The target was ORF98 PTP-2 from Betabaculovirus.

Target sequence: MYDATRINQDLFVGGFYGDVIAMRHFVRQNNVGCVVSLIDSDVAPIKRALYLPDGDHLHVHCEDDAKCGALADNLEMLFNYLWLKIHNEHKTVLIHCHAGVSRSATLAIYYIMRTNQIDYEQAFQYVYGKRAVHPSEHFVELLKGKCVYSYVDNKLVVRVE

Starting minibinder: QKYPYGWSPEELRKLLKALGQTLDQAEGFDEEDIEYDPDSDFDFDFDPNNMDENYSQLDELNQRMSKLSPKAQDKIFDIIDKALDQ

Predicted structure:
């Protein structure tokens, strides 16, 4: 079985350990219409095996690094891409990296934070309940920095920017 | 590698059999005439007691697959899809 977990009706989070046939089988069996690859290796074998339209397979070159480099720089673009594919095109999306626990989890958590307007801890607990993810500390700090807290009628409220 | 996130031994044996047969044909002179016989006795060195070796063979077969023309790869992928649905 390919290493992926359904997070909600719109998203899967998974890894990739080099088995393109397992990934192809999963994508076809689950009607995944869009893939986001957050890896620092050559995506061409994956794109060949999945054979999605060019606009439906996005690769961001992301090192397996705890620092918020390429993922941080592309986070808003990636959110807008996910929103387009899910909301406007009604596609199910697979977000994957190597282990499927940090880079891809970070993007999935961010999407859930933005679309549900909940803070990092709430979104993390939701995702963790589906897949035992552990984003690196640097990604956690990045996502927590997207939250703005204020009091409204003596209640603490969050807005995700 | 954990079994819940990989191929079962039975699935992996089917996969190695289908890949082995089709790659041997595709690497010949007539890559357009690829056929798979699921009933053949072809068995691509599968050892149920050595899953690491079975996965190493899968990795090698995937590398061979990647070197084929796009058309040959598409045919093999379609055959593999059908083999796994049996």
């Amino acid at each position: 079985m390919y290493d992926a977990t359904r997070i909600n009706q719109d998203l899967f989070v998974g890894g990739f350990y080099g088995d393109v046939i397992a990934m192809r089988h999963f994508v076809r069996q689950n009607n995944v219409g869009c893939v986001v690859s957050l890896i620092d290796s050559d995506v061409a074998p994956i794109k060949r095996a999945l054979y999605l339209p060019d606009g439906d397979h996005l690769h961001v070159h992301c090192e397996d690094d705890a620092k918020c480099g390429a993922l941080a720089d592309n986070l808003e673009m990636l959110f807008n891409y996910l929103w387009l594919k899910i909301h406007n095109e009604h596609k199910t999306v697979l977000i994957h990296c190597h282990a499927g626990v940090s880079r891809s989890a970070t993007l999935a958590i961010y999407y859930i934070m933005r679309t549900n307007q909940i803070d990092y801890e709430q979104a993390f607990q939701y995702v963790y309940g589906k897949r035992a993810v552990h984003p690196s500390e640097h990604f956690v700090e990045l996502l927590k920095g997207k939250c703005v807290y204020s009091y409204v009628d003596n209640k603490l409220v969050v807005r995700v920017e | 590698q954990k079994y819940p996130y990989g191929w079962s031994p039975e699935e992996l044996r089917k996969l190695l059999k289908a890949l082995g047969q089709t790659l041997d044909q595709a690497e010949g002179f007539d890559e357009e005439d690829i056929e798979y016989d699921p009933d053949s006795d072809f068995d691509f060195d599968f050892d149920p007691n050595n899953m690491d070796e079975n996965y190493s063979q899968l990795d090698e077969l995937n590398q061979r697959m990647s070197k084929l023309s796009p058309k040959a790869q598409d045919k093999i992928f379609d055959i593999i899809d059908k083999a796994l649905d049996q």

Every structure and every verdict on binding here came from computer prediction, and none was measured.

The first design, p.Ile80Val in the binder's third helix, gave a predicted loss. Ile80 had only grazed the target's Ile21, and the shorter valine left no reliable pose. So faint a contact hardly explained the result.

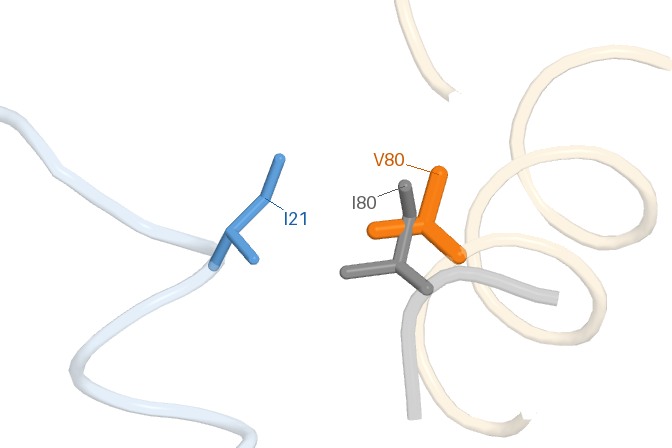
The p.Ile80Val site beside target Ile21, with the old side chain gray, the new one orange and the target blue. Each close-up shows one of several predicted models, with close polar atoms joined by dashes; the text follows the consensus of the predictions, so the two can differ.

With p.Trp7Ile, the modelled interaction got weaker. From a binder loop, Trp7 had hydrogen-bonded to the target's Asp19 and lain against Ile21, Ala22 and His25. The variant could not be placed with confidence, perhaps because isoleucine has neither a broad ring nor a side-chain hydrogen-bond donor.

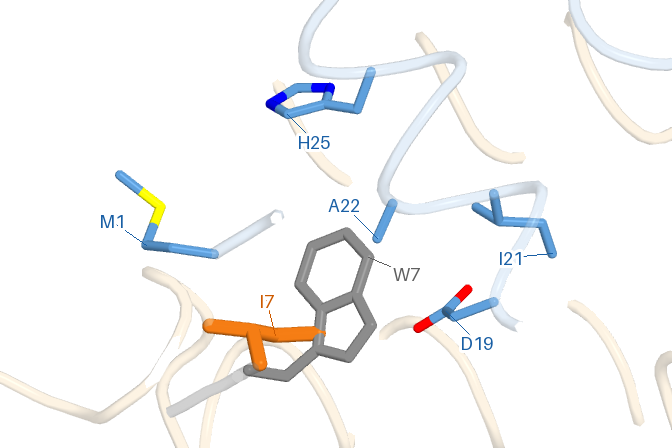
The p.Trp7Ile variant laid onto the earlier pose, near target Asp19, Ile21, Ala22 and His25.

In the second helix, p.Ser66Gln brought a predicted gain. Serine had made no steady contact, whereas the longer glutamine reached the target's Pro45. Binder Asn62 also gained contacts with target Asp19 and Val20, and Leu61 met target Ile21, while Leu15 and Leu19 left Ile21 and Tyr5 left target Asp3. The benefit may have come from this wider engagement of the second helix. The design became the template.

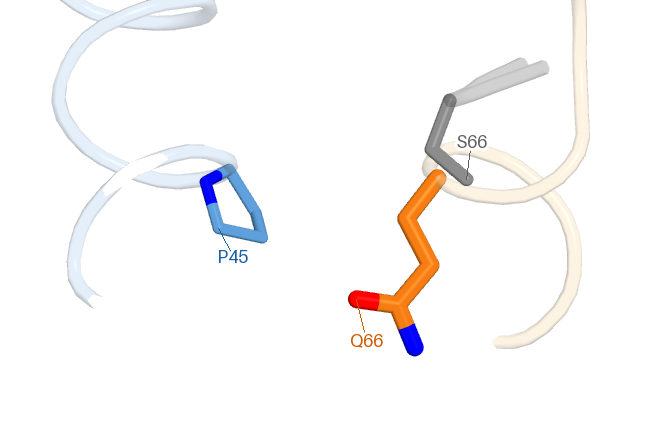
The p.Ser66Gln site with target Pro45.

The mutation p.Phe77Trp produced a large predicted loss. From the third helix, Phe77 had nestled among the target's Val20, Ile21, Arg24 and Ala49. Tryptophan yielded no dependable pose, suggesting that the space was too tight for its larger ring system.

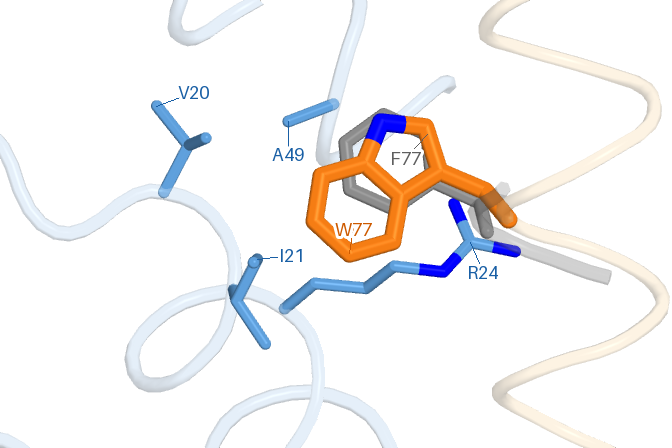
The p.Phe77Trp variant laid onto the earlier pose, among target Val20, Ile21, Arg24 and Ala49.

Next, p.Asn62Ala weakened the modelled interaction. This second-helix asparagine had hydrogen-bonded to the target's Asp19 and to the backbone of Val20 and Ile21. Alanine kept only the packing against Ile21, and the binder shifted, trading several contacts for others. The amide had probably helped hold the helix in register.

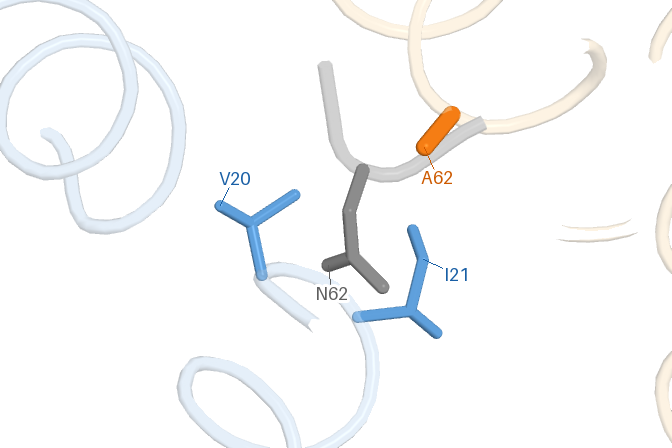
The p.Asn62Ala site near target Val20 and Ile21, with the old binder laid onto the new pose.

At the same position, p.Asn62Gln made the modelled interaction much stronger. Glutamine kept the hydrogen bonds to target Asp19 and the Val20 backbone, though not the one to Ile21. Binder Asp78 gained a salt bridge with target Arg24, and Leu15 returned to Ile21, while Leu61, Met65 and Phe77 each gave up a contact. An amide with longer reach may have let the helices settle more comfortably. The template now carried Gln62 and Gln66.

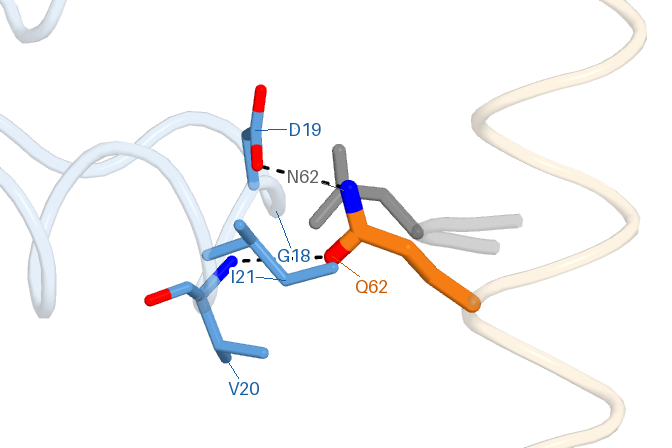
The p.Asn62Gln site with target Gly18, Asp19, Val20 and Ile21.

A predicted loss followed p.Gln66Glu. Both side chains rested on the target's Pro45, so the contacts did not explain the difference. One possibility was the cost of partly burying a charge against a nonpolar ring.

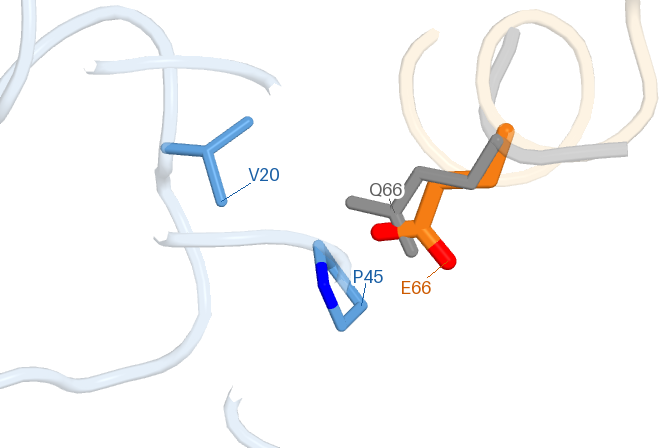
The p.Gln66Glu site with target Val20 and Pro45.

With p.Asp81Tyr, the predicted loss was large. In the third helix, Asp81 had formed salt bridges with the target's Arg24 and Arg28. Tyrosine removed the negative charge and added bulk, either of which could explain why no trustworthy pose emerged.

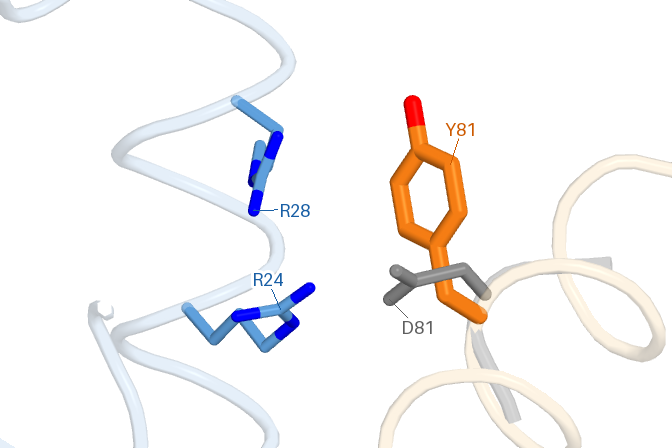
The p.Asp81Tyr site with target Arg24 and Arg28.

Further along that helix, p.Leu84Tyr sharply weakened the modelled interaction. Leu84 had leaned on the target's His25, and the variant's placement was uncertain. A longer, rigid ring presumably fitted there less well than leucine did.

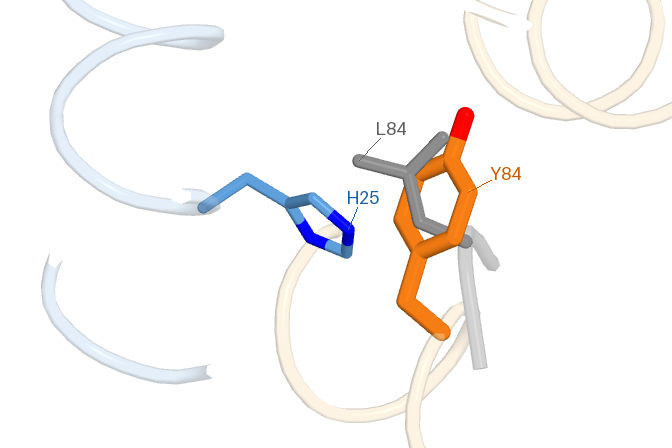
The p.Leu84Tyr site with target His25.

In the first helix, p.Leu15Trp led to a large predicted loss. Leu15 had touched the target's Ile21, and tryptophan gave no credible pose. It may have crowded the other binder side chains gathered around Ile21.

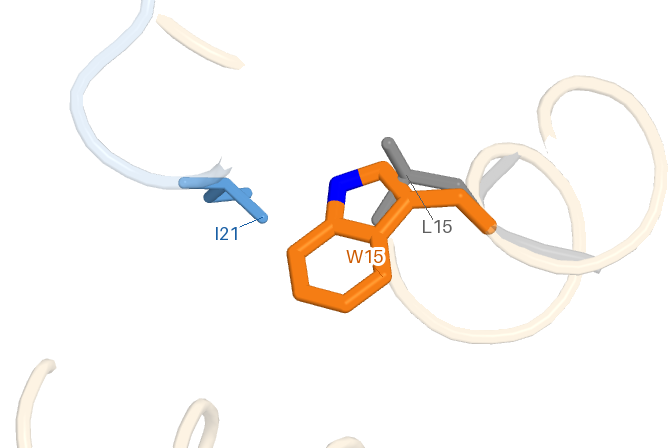
The p.Leu15Trp variant laid onto the earlier pose, beside target Ile21.

The modelled interaction became far weaker with p.Met65Pro. Met65 had packed against the target's Ile21, and the variant found no convincing pose. Proline lacks a backbone NH and tends to break helices, so it probably disturbed the second helix as well as removing methionine's reach.

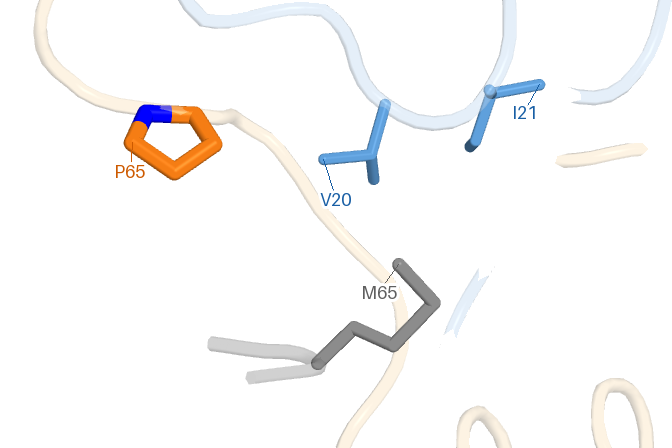
The p.Met65Pro variant laid onto the earlier pose, near target Val20 and Ile21.

For p.Leu58Tyr, also in the second helix, the result was a predicted gain. Leucine had merely brushed the target's Asp19. Tyrosine hydrogen-bonded to it and packed against both Asp19 and Ile21. Binder Gln62 also gained a hydrogen bond to the Ile21 backbone, although Leu15 lost touch with that residue. A ring tipped with a hydroxyl seemed to suit a spot where an acid lay beside a hydrophobic side chain. Tyr58 joined the template.

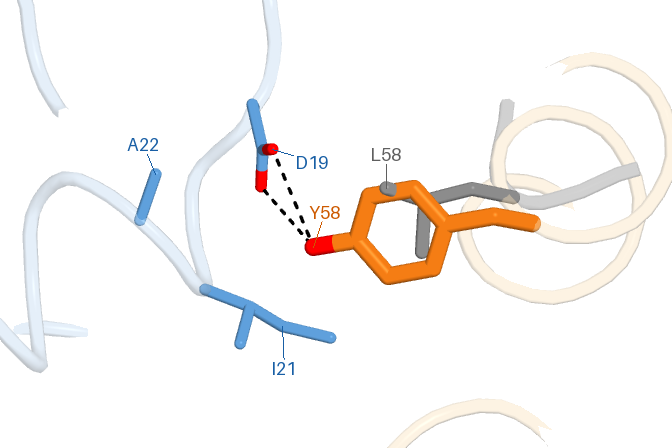
The p.Leu58Tyr site with target Asp19, Ile21 and Ala22.

Back in the binder's loop, p.Trp7Tyr caused a large predicted loss. Tyrosine packed against the target's Ala22 and hydrogen-bonded to its backbone, but lost tryptophan's contacts with Asp19, Ile21 and His25. A new contact between binder Gln66 and target Val20 did not compensate. An aromatic ring alone was apparently not enough.

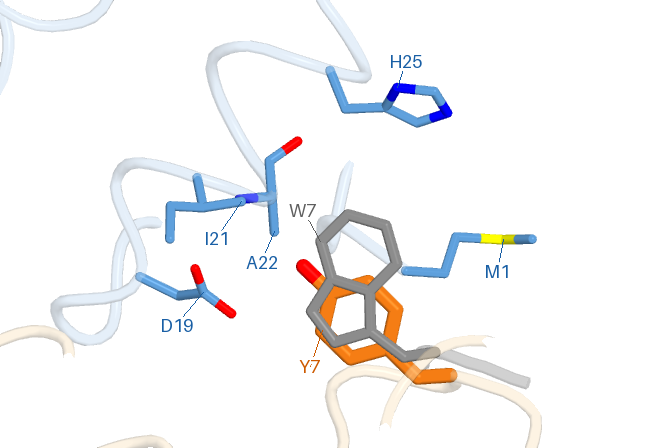
The p.Trp7Tyr site with target Asp19, Ile21, Ala22 and His25.

The mutation p.Trp7Thr left the modelled interaction much weaker. Threonine touched only the target's Met1. Together with the isoleucine and tyrosine designs, this suggested that the site depended on tryptophan's ability to donate a hydrogen bond to Asp19 while covering the neighbouring target helix.

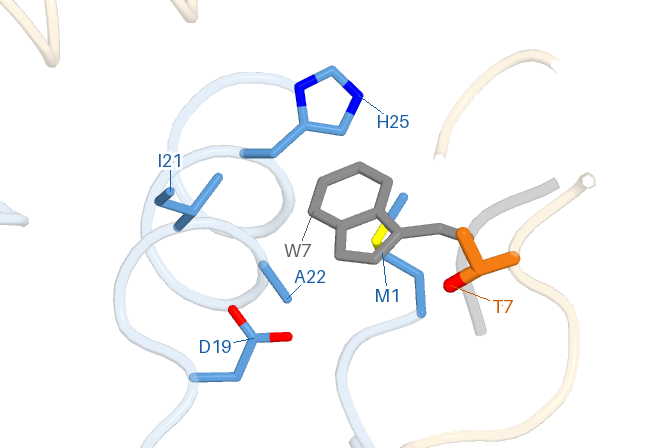
The p.Trp7Thr site with target Met1, Asp19, Ile21, Ala22 and His25.

In the second helix, p.Gln57Leu came with a large predicted loss. Neither residue made steady contact with the target, yet binder Gln62 lost its hydrogen bond to the Ile21 backbone and Phe77 slipped off target Val20. The effect was presumably indirect, and the contacts did not reveal its cause.

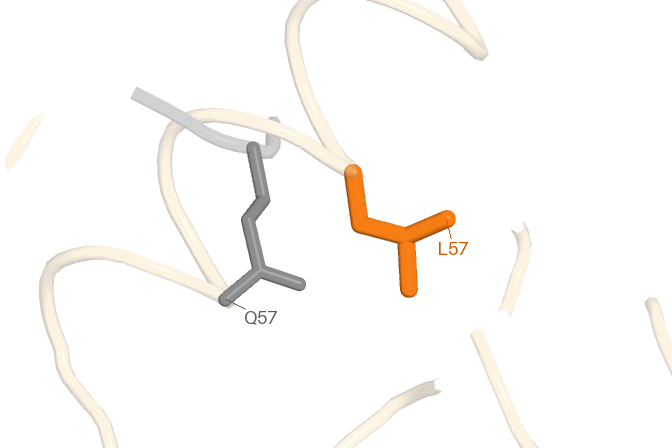
The p.Gln57Leu site, with no target residue close enough to be drawn.

The best design combined p.Leu58Tyr, p.Asn62Gln and p.Ser66Gln. Its interface was modelled with confidence, and its predicted binding was far stronger than that of the starting minibinder.

Final sequence: QKYPYGWSPEELRKLLKALGQTLDQAEGFDEEDIEYDPDSDFDFDFDPNNMDENYSQYDELQQRMQKLSPKAQDKIFDIIDKALDQ

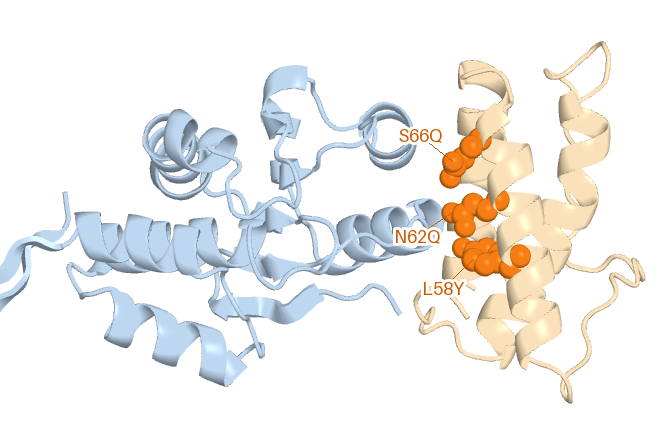
The whole final complex, with the target pale blue, the binder pale orange and the side chains that differ from the start as orange spheres.

Overall, the predictions favored a binder that surrounded the target's Ile21 with nonpolar surface and supplied hydrogen bonds to Asp19 and the nearby backbone. Binder Trp7, Tyr58 and Gln62 each did both, supported by Met65 and Ile80 against Ile21. The third helix was best served by Phe77 between target Val20 and Ala49, Leu84 against His25, and an acid at position 81 facing Arg24 and Arg28. Binder Asp74 and Asp78, neither of them varied, added salt bridges to Arg48 and Arg24. At binder position 66, neutral glutamine was preferred to serine or glutamate, although its contact with Pro45 did not persist in the final model.

The predictions argued against replacing the binder's Trp7, shortening side chains at 62 or 80, placing larger aromatics at 15, 77, 81 or 84, and putting proline in the second helix. They also favored keeping Gln57 over leucine, even though that position made no steady contact with the target.